# Substitutions in a nanobody designed against ThiS

The target is the bacterial sulfur carrier protein ThiS.

Target sequence: MMTANNGETTGHYPTTTVNGEPYDPSGNETILDLVSARIGKTLRADGRTVDGSPLGIAVAINGAVIRRAQWAATPVRGVIDVVTAVQGG

Starting nanobody (VHH), numbered sequentially rather than by an antibody scheme: QLQLVESGGGLVQAGGSLRLSCTASGSTDDMGWFRQGPGKEREFVAWIFTDDGLTYYVDSVKGRFTISRDNAKNTLYLQMNSLKSEDTAVYYCAARSPSSEGPYYWGKGTRVTVSS

Predicted complex (target, then binder):
């Protein structure tokens, strides 16, 4: 929880970014919430689509890829990369 | 403790190709590559998840880089084609241990320099 007084520039934490752009997360927003909103789909708590199909999205925070099963417990904070699977491998 | 050793970096002209390798000292779960260019933050390049078998790439390398894995050799590869000066970076191999709570392990990196 961050609190700022009028006339002070402190009390803010480092800027969160998503794919290089500043992002202002809502209070209890998790990585699961972020991904769900970004793709416009409801996701299971384990990060899969409702029908269980692979989602095709990976998330890294501060240079560490986050397991999809951990998205629901991971706050939106830090340098975040959201990437999609592509044909190539 | 898991150890990761990268190789295959070097100096290459723009438009050229390099193949990076990363050999793990033991079994790994997910694996992939990150890179850090001069004066930049470390950025995601490519990843393979064990659970879906899909490959993931940052948009800037899509269609030029191919990640692959040889589980019998505990070795991860990154084929880098059509290299650009912006690809100049230290490339780091990263892997998660098979333990559900295991940390990421990082290699020491291999330098790639793309010149005109």
């Amino acid at each position: 929880m961050m609190t700022a007084n009028n006339g002070e520039t402190t009390g803010h934490y480092p800027t969160t970014t998503v794919n290089g752009e500043p992002y202002d997360p809502s209070g209890n927003e998790t990585i699961l919430d972020l991904v769900s909103a970004r793709i416009g789909k409801t996701l299971r708590a384990d990060g899969r689509t409702v029908d269980g199909s692979p989602l095709g999205i990976a998330v890294a925070i501060n240079g560490a890829v986050i397991r999809r099963a951990q998205w629901a417990a991971t706050p939106v904070r830090g340098v975040i990369d959201v990437v999609t699977a592509v044909q190539g491998g | 403790q898991l150890q990761l050793v990268e190789s295959g970096g070097g100096l290459v002209q723009a438009g050229g190709s390099l193949r990076l390798s990363c050999t793990a000292s033991g079994s790994t779960d997910d694996m992939g590559w990150f890179r850090q260019g001069p004066g930049k933050e470390r950025e995601f390049v490519a990843w393979i998840f064990t659970d879906d078998g899909l490959t993931y790439y940052v948009d800037s390398v899509k269609g030029r880089f191919t990640i692959s894995r040889d589980n019998a050799k505990n070795t991860l590869y990154l084929q880098m084609n059509s290299l650009k000066s912006e690809d100049t970076a230290v490339y780091y191999c990263a892997a998660r241990s098979p333990s559900s709570e295991g940390p990421y392990y990082w290699g020491k990196g291999t330098r790639v320099t793309v010149s005109s």

Nothing here rests on a binding measurement; every structure and outcome is a prediction.

(1) The binder substitution T55L is predicted to be advantageous. Threonine and leucine both form a main-chain hydrogen bond with target V86, but leucine also rests against target G88. This added packing may outweigh the loss of binder D29's salt bridge to target R67 and binder R96's hydrogen bond to the target V65 backbone. The mutant becomes the parent sequence.

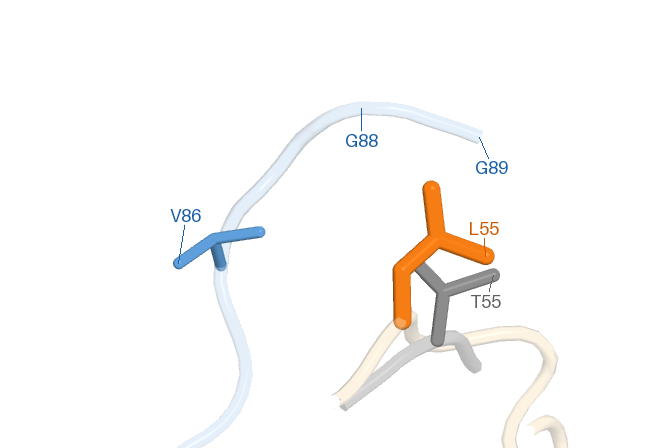
T55L near target V86, G88 and G89, with the old side chain gray, the new one orange and target residues blue. The close-ups each come from a single predicted structure, whose polar contacts are dashed; a bond that most other predictions lack is treated as absent in the text.

(2) P103H is also predicted to be advantageous and is carried forward. Proline only grazes target R67, and histidine has no stable target contact. The binder's D29 salt bridge and R96 hydrogen bond both return, suggesting an indirect effect through the conformation of the loop.

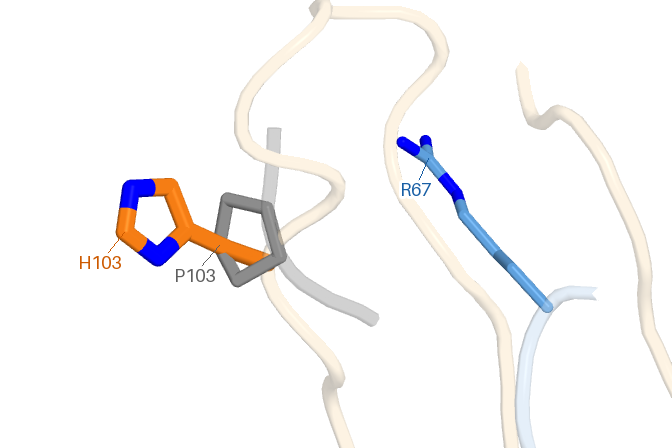
P103H beside target R67.

(3) The mutant E101Q/Y104F is predicted to be severely damaging, and no reliable complex is obtained. In the parent sequence, E101 hardly reaches target R67, whereas Y104 lies against target A64 and hydrogen-bonds to the target V65 backbone. Removal of the tyrosine hydroxyl is a plausible cause, although the substitutions are not tested separately.

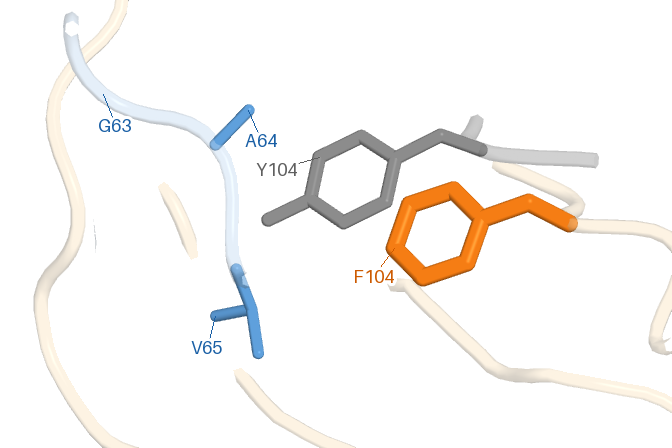
Y104F with target G63, A64 and V65.

(4) For L55P, the predicted effect is damaging. The main-chain hydrogen bond to target V86 survives, but contact with target G88 is lost. Proline's shorter reach and constrained backbone probably suit this pairing less well than leucine, which is retained.

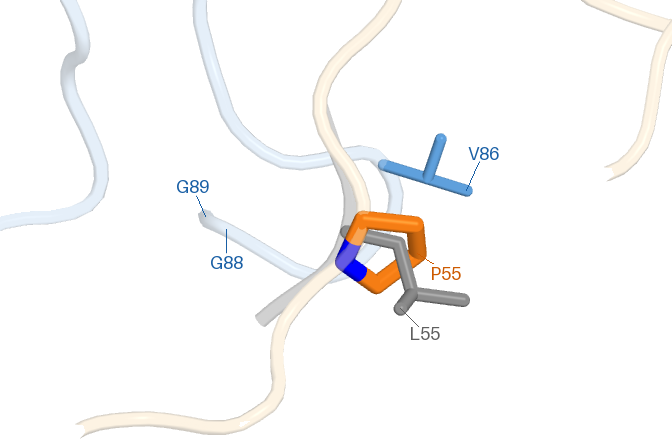
L55P near target V86, G88 and G89.

(5) R96F/Y104Q is predicted to be advantageous and becomes the parent sequence. Binder R96 hydrogen-bonds to the target V65 backbone but places a positive charge beside target R67; phenylalanine packs against both residues, presumably relieving repulsion. Glutamine at 104 preserves tyrosine's contact with target A64 and its hydrogen bond to the V65 backbone. Elsewhere, binder D30 gains a salt bridge to target R67, and binder R42 bonds to the backbone of target G63, which binder W106 no longer touches. Neither substitution can be credited alone.

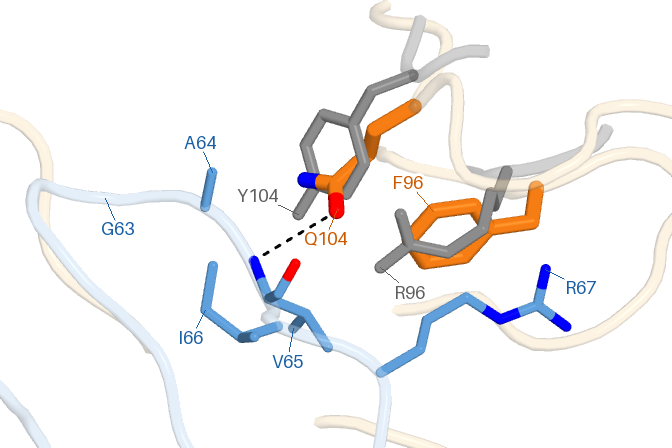
R96F/Y104Q with target G63, A64, V65, I66 and R67.

(6) Y56K is predicted to be severely damaging, leaving the binder without a dependable placement. The tyrosine covers target G56, I57, A58, V83, T84 and A85 and hydrogen-bonds to target R68. A flexible, positive lysine is probably a poor match for this broad, largely nonpolar patch bordered by an arginine.

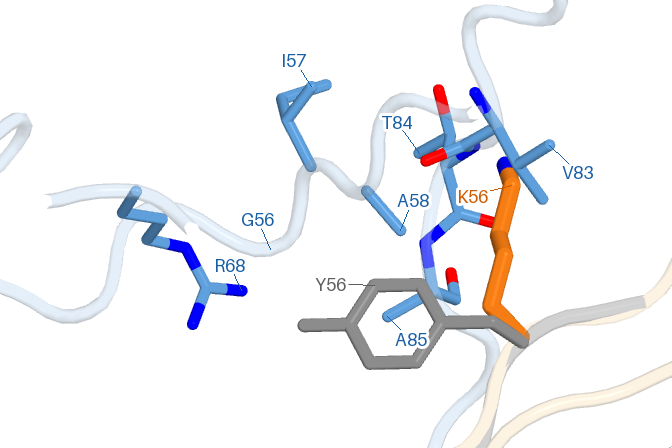
Y56K overlaid on the parent pose, with target G56 to A58, R68 and V83 to A85.

(7) A strongly damaging effect is predicted for W47I. Isoleucine still touches target V65, as tryptophan does, but binder F34 leaves target A60, and binder R42 and Q104 lose their hydrogen bonds to the target backbone. The large indole ring may therefore support the surrounding interface as well as making its own contact.

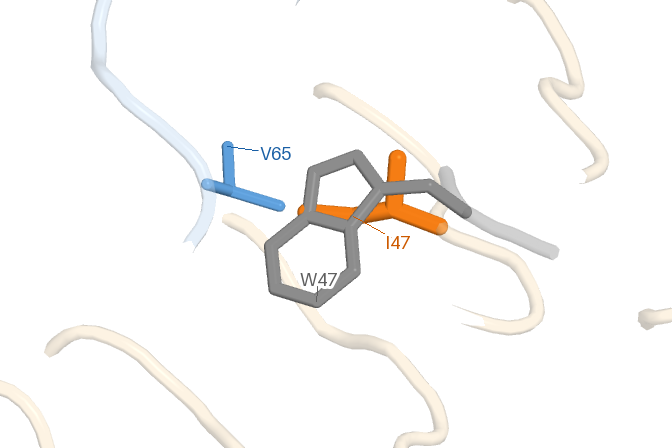
W47I beside target V65.

(8) F96E is predicted to be damaging. Glutamate forms a salt bridge with target R67 but gives up phenylalanine's contact with target V65. Binder D29 and D30 lose their own bridges to that arginine, and binder F34 separates from target A60. The new charge pair appears to displace existing ones while costing nonpolar contact, and F96 stays.

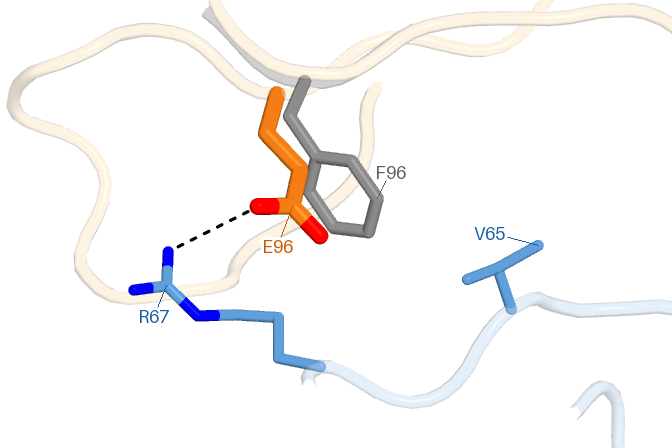
F96E with target V65 and R67.

(9) Together, W47Y/Y56G are predicted to be severely damaging, and the binding geometry becomes uncertain. Glycine removes the ring that spans the target strands around A58 and V83, while tyrosine at 47 offers target V65 a smaller ring than tryptophan. Either change could contribute.

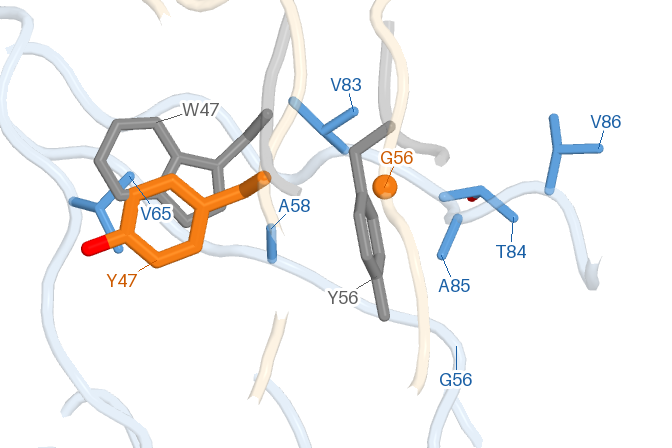
W47Y/Y56G with target G56, A58, V65 and V83 to V86.

(10) S100R/H103P is predicted to be advantageous and is adopted as the parent sequence. Arginine at 100, like serine, only brushes target R67, as does the restored proline. However, the backbones of binder S99 and G102 now hydrogen-bond to that arginine, while the salt bridges from binder D29 and D30 disappear. The loop may be better arranged around target R67. Since histidine is preferred in mutant 2, the effect of position 103 may depend on its neighbours, and the contributions here are unresolved.

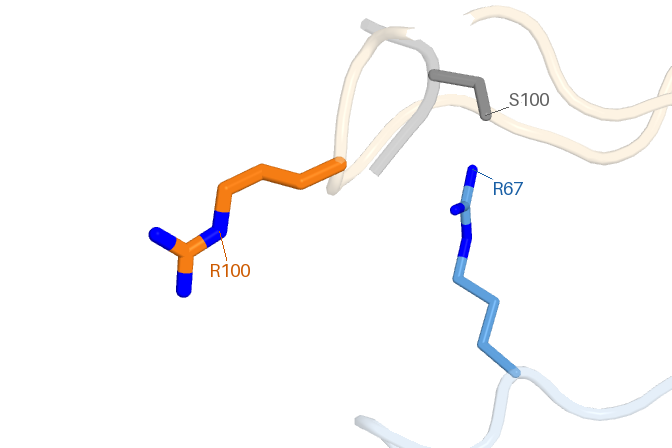
S100R beside target R67, with the earlier binder overlaid on the mutant pose.

(11) Y56N is predicted to be strongly damaging. Asparagine keeps contact with target A58 and A85 and bonds to the target V83 backbone, but loses the rest of tyrosine's packing and the hydrogen bond to target R68. New contacts from binder F44 to target A58, and from binder D52 and L54 to target P54, do not compensate. A small polar group apparently cannot replace the ring's coverage.

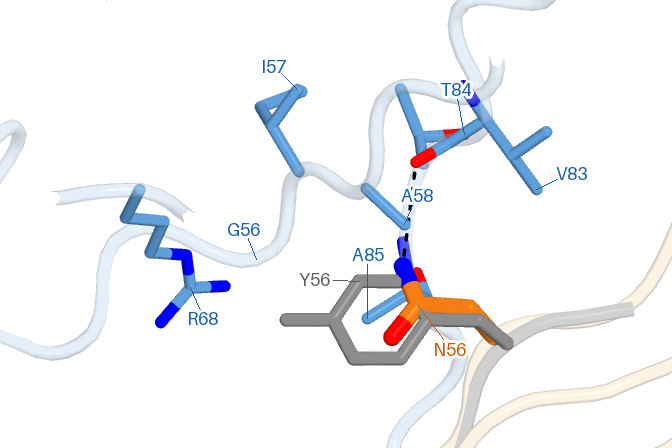
Y56N with target G56 to A58, R68 and V83 to A85.

(12) The prediction for D52Y/L54Y is severely damaging, with no well-defined complex. In the parent sequence, D52 forms a salt bridge with target R68 and L54 lies against target A85. Loss of the charge, crowding by the new rings, or both could be responsible.

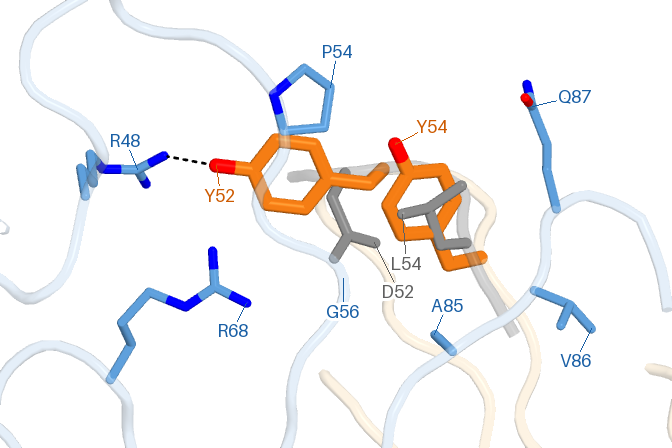
D52Y/L54Y with target R48, P54, G56, R68 and A85 to Q87.

(13) F49D/L55Y is predicted to be damaging. Aspartate exchanges phenylalanine's packing against target A58 and R68 for a salt bridge to R68, while position 55 keeps its main-chain bond to target V86. Binder Y56 now bonds to the target I57 backbone instead of R68, binder F34 loses target A60, and the binder R100 backbone gains a bond to target R67. As in mutant 8, a charge pair may be a poor trade for aromatic packing, though L55Y could share the cost.

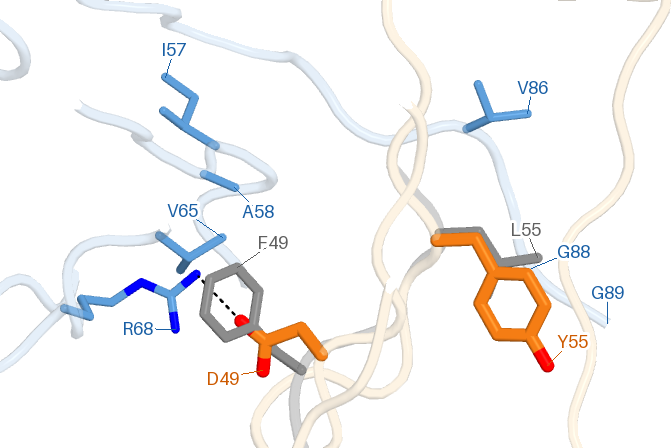
F49D/L55Y with target I57, A58, V65, R68, V86, G88 and G89.

(14) Q104D is predicted to be strongly damaging. Aspartate gains a salt bridge to target R67, but glutamine's hydrogen bond to the target V65 backbone is lost, along with the contact between binder F34 and target A60. Tyrosine and glutamine side chains can donate a hydrogen bond, whereas phenylalanine and aspartate cannot, which suggests that position 104 needs a donor.

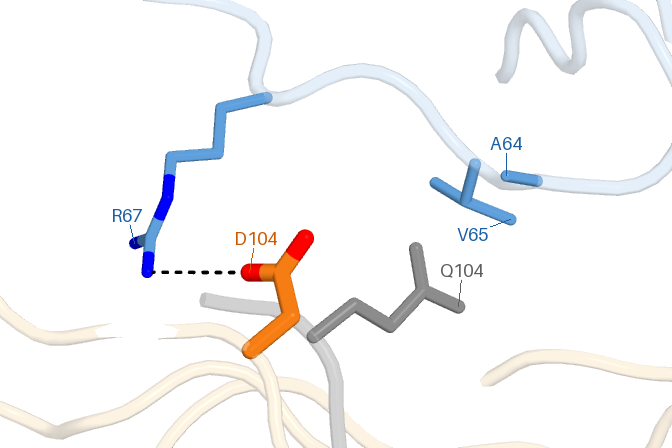
Q104D with target A64, V65 and R67.

(15) S97D/R100T is predicted to be tolerated, with essentially no net change. Position 97 remains at the fringe of target R67 despite its new negative charge, and T100 adds a backbone hydrogen bond to that arginine without evident benefit. The parent sequence is kept.

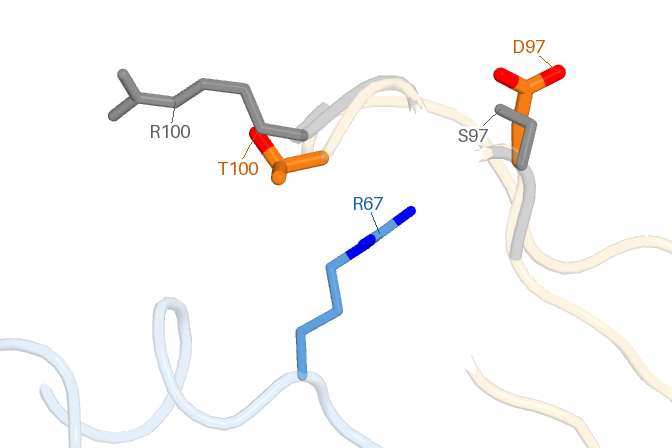
S97D/R100T beside target R67.

(16) A damaging effect is predicted for L55M/F96Y. Methionine preserves the main-chain bond to target V86. Tyrosine stays against target R67 but replaces packing on target V65 with a hydrogen bond to its backbone. Binder D29 and S97 gain polar contacts to target R67 as binder G102 loses its own, and binder F34 and R42 lose their links to target A60 and G63, respectively. The hydroxyl may shift the interface, but its effect is not isolated.

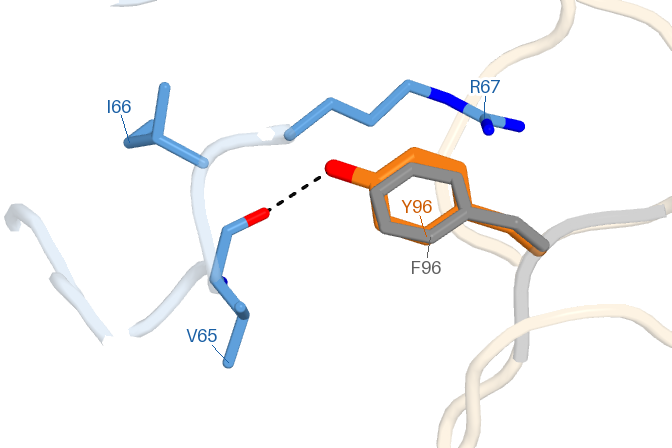
F96Y with target V65, I66 and R67.

(17) D51Q/R100W is predicted to be damaging. Glutamine loses aspartate's salt bridge to target R68 and only skims target R48, while W100 makes a backbone hydrogen bond to target R67. Because position 100 accepts a change in mutant 15, the lost salt bridge is the likelier cause, although tryptophan's bulk cannot be excluded.

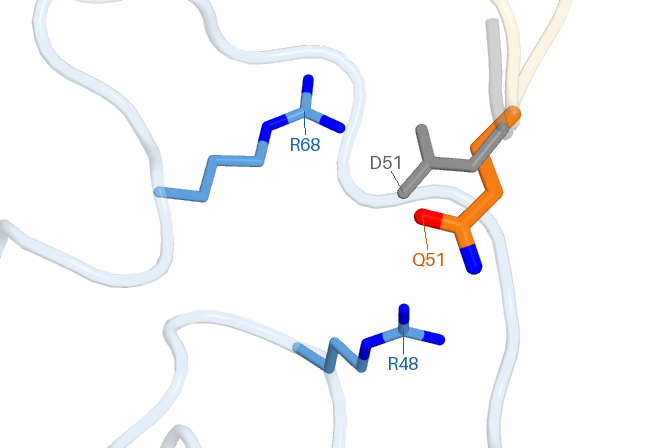
D51Q with target R48 and R68.

(18) W47V is predicted to be severely damaging, and the binder cannot be placed reliably. Valine is hydrophobic but much smaller than the tryptophan that meets target V65. Together with W47I, this suggests that the position needs size and shape as well as nonpolar character.

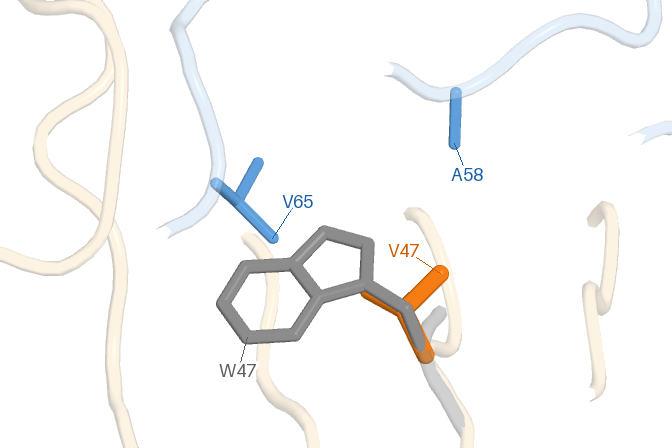
W47V overlaid on the parent pose, with target A58 and V65.

The best design of the series is mutant 10, which carries T55L/R96F/S100R/Y104Q relative to the start, with position 103 back at proline. It is predicted to be far better than the starting nanobody, and its interface is modelled with confidence.

Final sequence: QLQLVESGGGLVQAGGSLRLSCTASGSTDDMGWFRQGPGKEREFVAWIFTDDGLLYYVDSVKGRFTISRDNAKNTLYLQMNSLKSEDTAVYYCAAFSPSREGPQYWGKGTRVTVSS

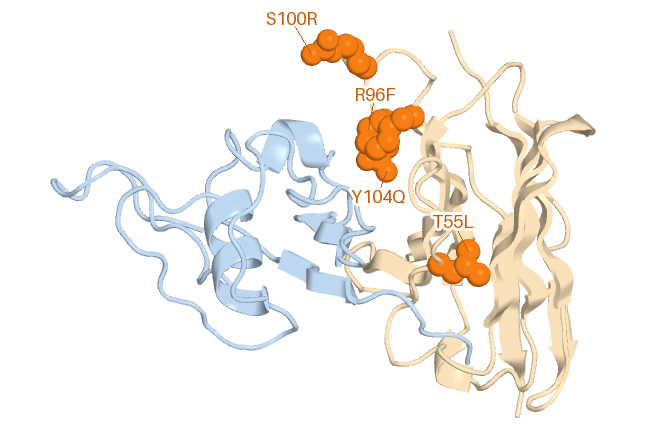
The final complex, with ThiS pale blue, the binder pale orange and side chains that differ from the start as orange spheres.

The predictions favor a binder that covers the nonpolar face of ThiS with aromatic side chains. Binder Y56, across the target strands at A58 and V83, and binder W47, against target V65, are the clearest requirements: every smaller or charged replacement tried is strongly disfavored. Binder F34, F44, F49 and F96 complete this surface. At its edges, the predictions favor leucine at binder position 55, whose backbone pairs with target V86, and a hydrogen-bond donor such as glutamine at 104 for the target V65 backbone.

The target's arginines appear to need different partners. Target R68 pairs with the acidic binder residues D51 and D52, whereas target R67 is held by binder F96 and the loop backbone at S99 and G102, with some side-chain freedom at 97 and 100. The changes to avoid are shrinking binder W47 or Y56, placing proline at 55, and giving up aromatic packing or the bond to the V65 backbone for a new salt bridge.